# Reading a nanobody interface with a Pseudomonas carrier domain

Target, a Pseudomonas carrier domain-containing protein (possibly one domain of it): MSFDTKMVDRHTVLAQVNHLMKEVAPQSVQDNPNLSFLEAGIDSMKLMLLVTRLEDQFQVEFQTDHLAPQFLGSPASVTALLLDHYLTV

Starting nanobody: DVQLVESGGGLVQPGGSLRLSCAYSGSIDSIYSADWYRQAPGKERELVAGIATGGSGYADSTNYADSVKGRFTISRDSAKNTVYLQMNSLKPEDTAVYYCNALIFVRGRGYNYWGQGTQVTVSS

Folding the sequences together gives this model.
Amino acid sequence: MSFDTKMVDRHTVLAQVNHLMKEVAPQSVQDNPNLSFLEAGIDSMKLMLLVTRLEDQFQVEFQTDHLAPQFLGSPASVTALLLDHYLTV
Amino acid sequence: DVQLVESGGGLVQPGGSLRLSCAYSGSIDSIYSADWYRQAPGKERELVAGIATGGSGYADSTNYADSVKGRFTISRDSAKNTVYLQMNSLKPEDTAVYYCNALIFVRGRGYNYWGQGTQVTVSS
């Protein structure tokens, strides 16, 4: 490895997503990664903030096709999106 | 040039019903989500209900404040770019100005838009 050894696994990414959820919505439900952000208590304003925080945390810019609930709708879907499309080598 | 237009507020007796509408206009590719908030005089604005579009092949997601569960229903008509709040079994404590907020993507950027509010008064 010519670079630092960054942990890029599902549990680590999901934990970071949950941490950002807690920062933007301290009372959000976080024990079900398949629960949608809206059902977890993240309204439209907090969701926009969350997307911005995700882009900053992971140093990514989500493509327009990924700005949709099937990709950004839950902690699990965001984690999968990041692993499959943004955090790959 | 995106605008939200709210309607459906008014005066109603306890136990009555109202349906609020929030219509979007302008150059819009789609809505991502929309919320209804309310604010009574001297109180903080609070979330009432939210809906996130499920997209093609997916069901919409909804959420409600505990105080309105079972009485209020949020829904949308994507063909009309309108979000509804059906309010049943209204109580005096539901008296407030109701605001619609929407997360809308325009050319790949997300924005939150607000309506000007509609007054709901529940009075015996």
């Amino acid at each position: 490895m010519s670079f630092d050894t960054k942990m890029v696994d599902r549990h680590t990414v999901l934990a970071q997503v949950n941490h950002l959820m807690k920062e933007v919505a301290p009372q959000s439900v976080q024990d079900n990664p398949n629960l949608s952000f809206l059902e977890a208590g993240i309204d439209s304003m907090k969701l926009m903030l969350l997307v911005t925080r995700l882009e900053d945390q992971f140093q990514v810019e989500f493509q327009t096709d990924h700005l949709a609930p099937q990709f950004l709708g839950s902690p699990a879907s965001v984690t999968a999106l990041l692993l499959d499309h943004y955090l790959t080598v | 040039d995106v605008q939200l237009v709210e309607s459906g507020g008014g005066l109603v007796q306890p136990g009555g019903s109202l349906r609020l509408s929030c219509a979007y206009s302008g150059s819009i590719d789609s809505i991502y989500s929309a919320d209804w908030y309310r604010q009574a005089p001297g109180k903080e604005r609070e979330l009432v209900a939210g809906i996130a579009t499920g997209g093609s092949g997916y069901a919409d997601s909804t959420n409600y404040a505990d105080s309105v569960k079972g009485r209020f229903t949020i829904s949308r008509d994507s063909a009309k770019n309108t979000v509804y709040l059906q309010m049943n079994s209204l109580k005096p404590e539901d008296t407030a100005v109701y605001y619609c907020n929407a997360l809308i993507f325009v050319r790949g950027r997300g924005y939150n838009y607000w309506g000007q509010g509609t007054q709901v008064t529940v009075s015996s």

The target site is largely helical, with hydrophobic L38, M45, L47, M48, L67, P69 and L72 among polar D43, S44, E61 and Q70. All structures and outcomes here are predicted, and none is measured.

Numbering is sequential along each chain, not by an antibody scheme. Every mutation is in the binder, and each mutant is compared with the template, the best design so far.

## G50D, A52S and G108R

Problem: In CDR2, G50 grazes target L38 and A52 rests against it. G108 in CDR3 skims target T64 and L67. How do G50D, A52S and G108R fare together?

Solution: The mutant ranks worse and cannot be placed reliably on the target. Polar groups beside hydrophobic L38 may be costly, but no mutation is isolated.

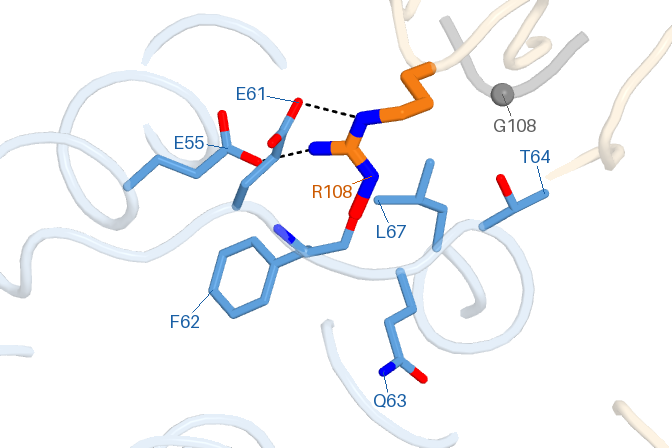
G108R near target E61, T64 and L67, with the old side chain gray, the new one orange and target residues blue. Here and below, any dashes link polar atoms that lie close in one sampled model; only those that persist from model to model count as bonds in the text.

## N112L

Problem: N112 in CDR3 hydrogen-bonds to the backbone of target S44 and touches M45. What does N112L do?

Solution: The ranking holds about level, so the template stays. Leucine lies against S44 and M45, perhaps offsetting the lost bond with nonpolar contact.

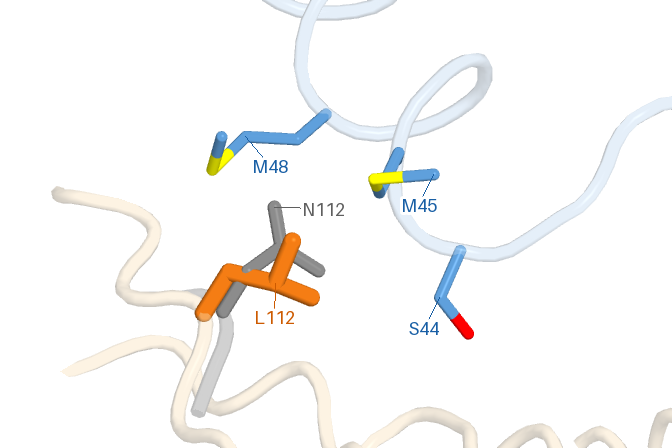
N112L beside target S44, M45 and M48.

## G108R and N112L

Problem: G108 still skims target T64 and L67, and N112 meets S44 and M45. What happens when G108R and N112L are paired?

Solution: This mutant ranks better and becomes the template. R108 forms salt bridges with target E55 and E61, hydrogen-bonds to the F62 backbone and touches L67. L112 meets S44, M45 and M48, while binder F105 gains target V51. Since N112L alone is neutral, arginine's match to the acidic patch probably matters, possibly with the leucine's help.

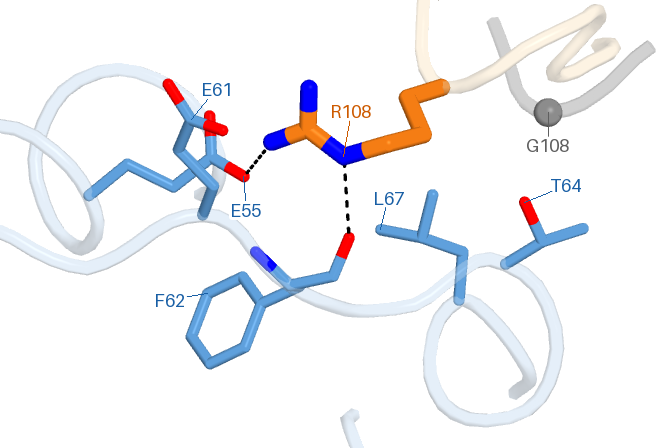
G108R among target E55, E61, F62, T64 and L67.

## Y32F, T53I and Y58H

Problem: Y32 in CDR1 sits among target L47, L67, A68 and P69 and hydrogen-bonds to the L72 backbone. In CDR2, T53 brushes target P69 and Y58 brushes Q70. Where do Y32F, T53I and Y58H lead?

Solution: They rank far better, and all are carried forward. F32 keeps the hydrophobic neighbours and trades the L72 bond for side-chain contact. I53 still only brushes P69, while H58 settles against Q70. Binder D29 and R108 gain target T64, and binder S30 bonds to the target's L67 backbone. The nonpolar pocket may prefer a ring without a hydroxyl, though the credit cannot be divided.

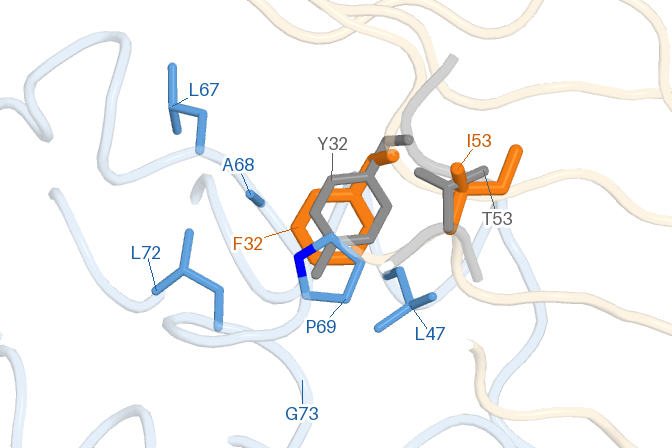
Y32F and T53I with target L47, L67, A68, P69, L72 and G73.

## I53V and L112F

Problem: Binder I53 lightly touches target P69, and L112 covers S44, M45 and M48. How does I53V with L112F compare?

Solution: It ranks far worse, with no dependable binding arrangement. A rigid ring at 112 may crowd the methionines, but the valine could also contribute.

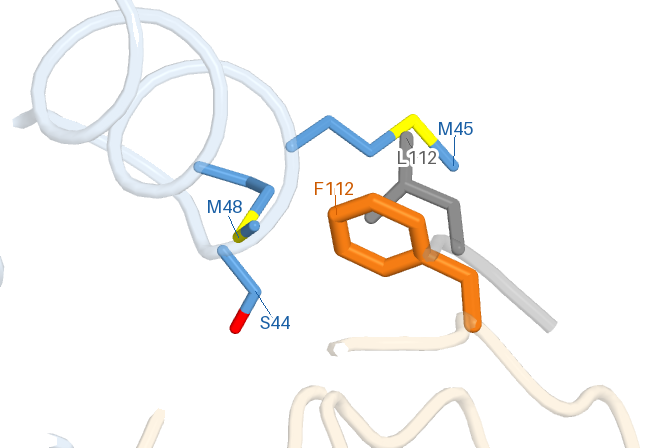
L112F beside target S44, M45 and M48.

## N101D

Problem: N101 in CDR3 lies at the fringe of target S44 and M45. Does N101D matter?

Solution: The ranking hardly moves, and the template is kept. D101 only grazes S44, and binder R108 adds target Q63. This position is probably too loosely engaged for the charge to count.

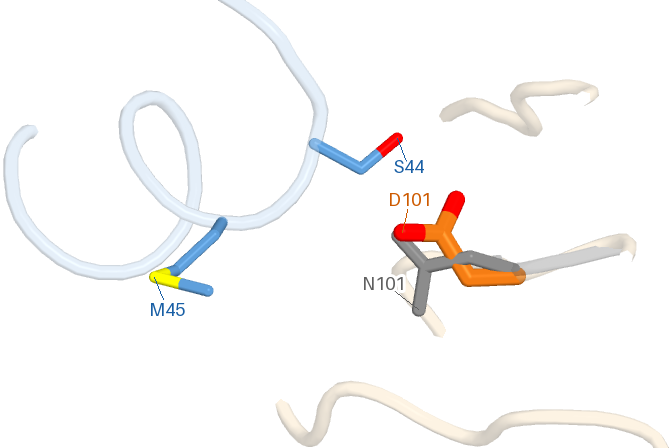
N101D near target S44 and M45.

## F105I and L112V

Problem: F105 in CDR3 leans on target V51 and L67, and L112 on S44, M45 and M48. What follows from F105I and L112V?

Solution: The pair ranks worse. I105 loses V51 and V112 loses S44. Binder D29, S30 and R108 also give up contacts at target T64 or L67. The smaller side chains probably fill this surface less well.

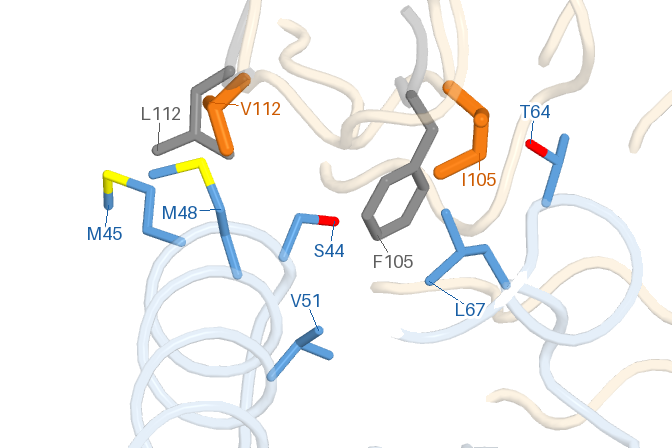
L112V and F105I with target S44, M45, M48, V51, T64 and L67.

## H58Y

Problem: Binder H58 rests on target Q70. What does restoring tyrosine with H58Y do?

Solution: The mutant ranks about the same, so histidine stays. Y58 also rests on Q70, although binder S30 and F105 lose their respective contacts with target L67 and V51. Either ring seems acceptable, which points to Y32F, T53I or both for the earlier gain.

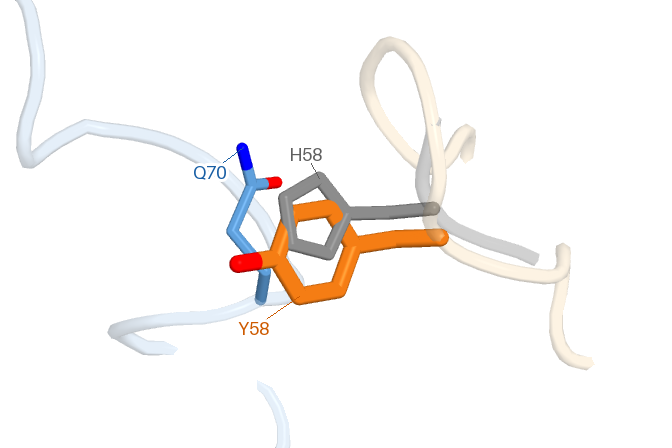
H58Y beside target Q70.

## S33T and D35Y

Problem: In CDR1, S33 hydrogen-bonds to target S44, and D35 bonds to both its side chain and its backbone. How do S33T and D35Y fare?

Solution: They rank far worse, and the binder shifts. T33 merely skims S44 and L47, while Y35 presses on L38, D43 and S44 without the old bonds. Binder Y37 also loses its bond to target D43. Extra bulk apparently disrupts a closely fitted polar network.

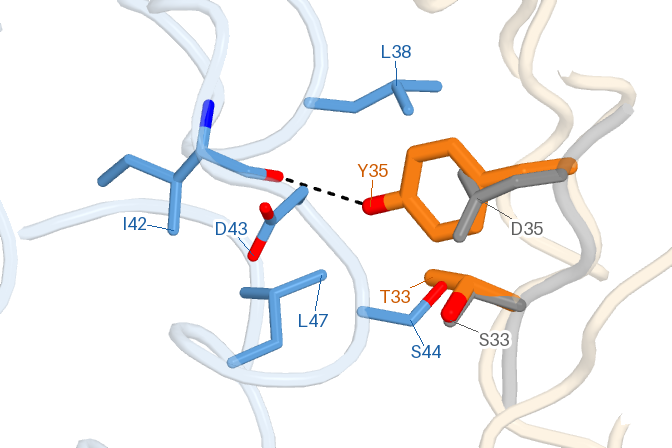
D35Y and S33T with target L38, I42, D43, S44 and L47.

## F32V and G55K

Problem: Binder F32 occupies the pocket of target L47, L67, A68, P69 and L72. The backbone of G55 in CDR2 hydrogen-bonds to target Q70. What comes of F32V and G55K?

Solution: The mutant ranks far worse and docks differently. V32 meets target A80 and L83, and K55 forms a salt bridge with D84. Valine may be too small to anchor the original pocket, or lysine may favor the other site.

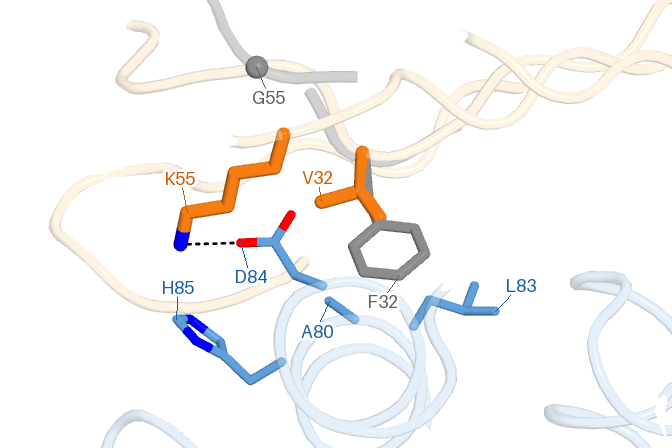
F32V and G55K near target A80, L83, D84 and H85, with the old binder laid onto the new pose.

## A52S

Problem: In the current template, binder A52 touches target P69. What is the effect of A52S alone?

Solution: It ranks worse. S52 still touches P69, but binder G55 loses its backbone bond to target Q70. A hydroxyl probably suits these nonpolar surroundings poorly.

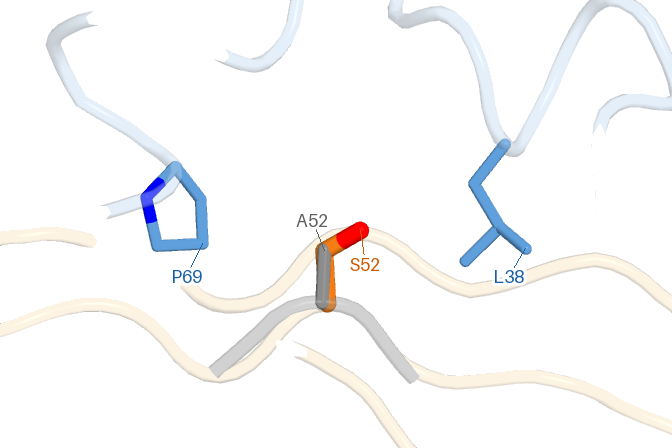
A52S beside target L38 and P69.

## L112D

Problem: Binder L112 lies across target S44, M45 and M48. How does L112D compare?

Solution: Aspartate ranks far worse, leaving the binder's placement uncertain. Since neutral asparagine is tolerated in an earlier template, the likely trouble is burying a negative charge against methionines.

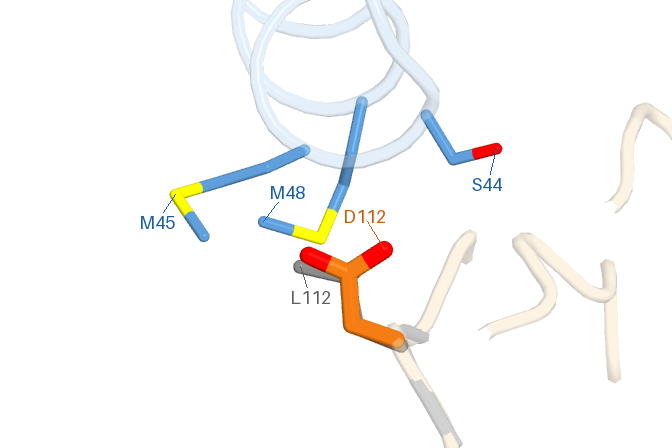
L112D near target S44, M45 and M48, with the mutant laid onto the earlier design's pose.

## A52L

Problem: Binder A52 offers target P69 a methyl group. What does A52L do?

Solution: Leucine ranks better and joins the template. It spans target L38, P69 and G73, and binder S61 gains a hydrogen bond to target S36. Filling this nonpolar space apparently outweighs losing the bond from binder G55 to target Q70.

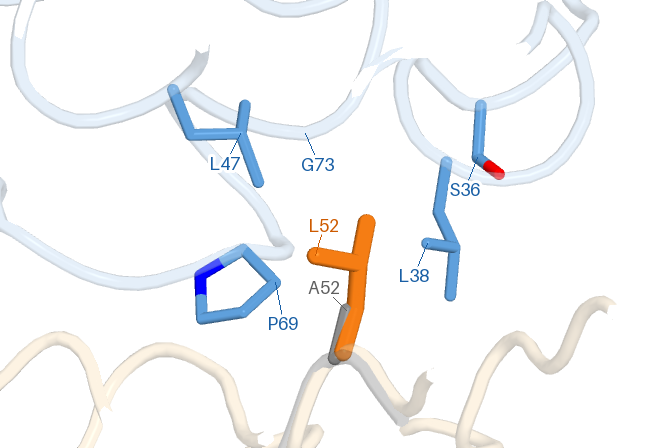
A52L among target S36, L38, L47, P69 and G73.

## G55T

Problem: Binder G55 now only brushes target Q70. Does G55T change the ranking?

Solution: Not appreciably, and glycine is kept. T55 hydrogen-bonds to Q70, but a bond at the rim may do little more than replace one to water.

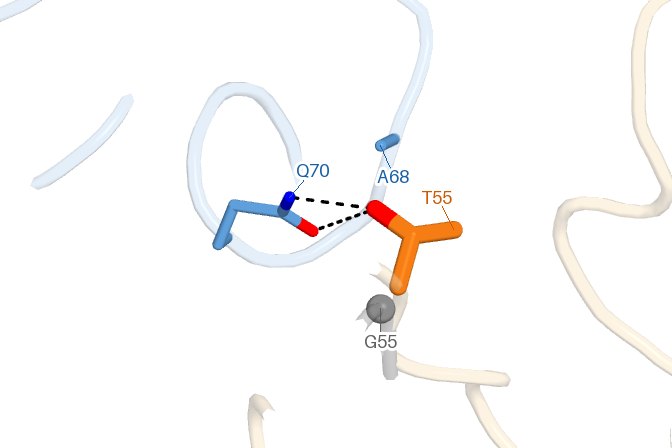
G55T near target A68 and Q70.

## F32P, S33E and G55K

Problem: Binder F32 fills the pocket around target L47 and P69, S33 bonds to S44, and G55 skims Q70. Where do F32P, S33E and G55K leave the design?

Solution: It ranks far worse and adopts another binding mode. P32 touches target D84, while E33 and K55 form salt bridges with target R10 and D84, respectively. These probably cannot replace the aromatic anchor and the S44 bond, though no mutation can be singled out.

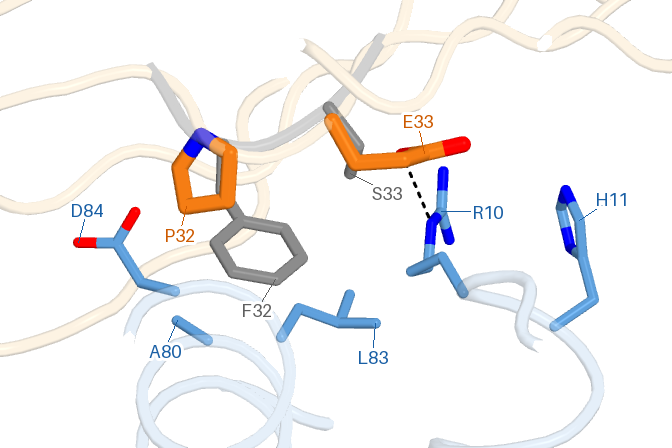
F32P and S33E near target R10, H11, A80, L83 and D84, with the old binder laid onto the new pose.

## S33A, L52I and L103Y

Problem: Binder S33 bonds to target S44, L52 spans L38, P69 and G73, and L103 in CDR3 covers L47 and M48. How do S33A, L52I and L103Y perform?

Solution: Together they rank far worse. A33 cannot make the S44 bond, I52 exchanges G73 for L47, and Y103 adds V51. Binder D29 loses target T64, and R108 loses L67. The missing hydroxyl is one plausible cause, and the altered hydrophobic shapes are another.

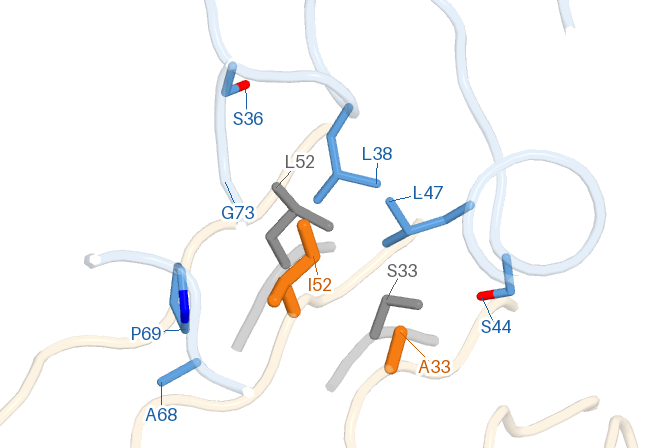
L52I and S33A with target S36, L38, S44, L47, A68, P69 and G73.

## S33T and R108P

Problem: Binder S33 bonds to target S44, while R108 pairs with E61 and lies along T64 and L67. What results from S33T and R108P?

Solution: The mutant ranks far worse, and no trustworthy complex emerges. Proline removes the charge and may distort CDR3, while threonine may crowd S44. Either could be responsible.

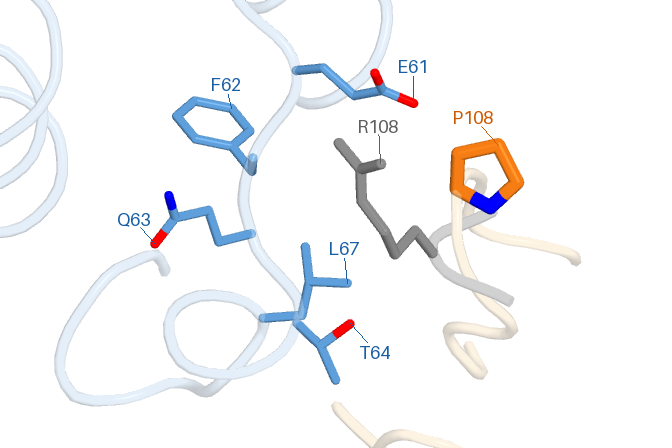
R108P near target E61, F62, Q63, T64 and L67.

## V106I

Problem: V106 in CDR3 has no lasting contact with the target. What does V106I do?

Solution: The ranking is essentially unchanged, so valine stays. I106 also makes no lasting contact, which likely explains the indifference.

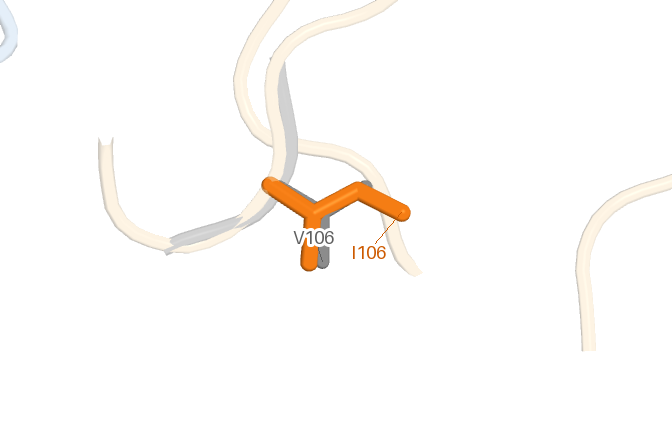
V106I, with no target residue close enough to be drawn.

## The resulting design

The best design is the A52L mutant, which also carries Y32F, T53I, Y58H, G108R and N112L. It ranks far better than the start, and its interface is predicted with confidence.

Final sequence: DVQLVESGGGLVQPGGSLRLSCAYSGSIDSIFSADWYRQAPGKERELVAGILIGGSGHADSTNYADSVKGRFTISRDSAKNTVYLQMNSLKPEDTAVYYCNALIFVRRRGYLYWGQGTQVTVSS

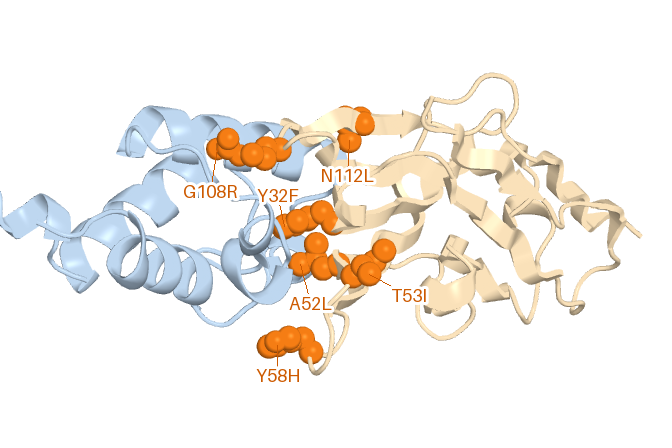
The final complex, with the target pale blue, the binder pale orange and side chains that differ from the start as orange spheres.

## What this target wants

The predictions favor hydrophobic side chains of well-matched size. Binder F32 fills the pocket formed by target L47, L67, A68, P69 and L72, and L52 spans target L38, P69 and G73. In CDR3, L103, F105 and L112 cover the surface around target M45, M48 and V51.

They also favor keeping the small polar S33 and D35 against target S44, supported by framework Y37 at target D43, and a long, positive R108 reaching target E61. Binder positions 55, 58, 101 and 106 tolerate the modest single mutations tried.

The clearest things to avoid are a negative charge at binder position 112 and serine at 52. Removing the ring at 32, replacing S33 or D35, or shrinking 105 and 112 also looks risky, though that evidence comes only from combined mutations. A new hydrogen bond or salt bridge does not by itself improve predicted binding, especially when the binder leaves its site to make it.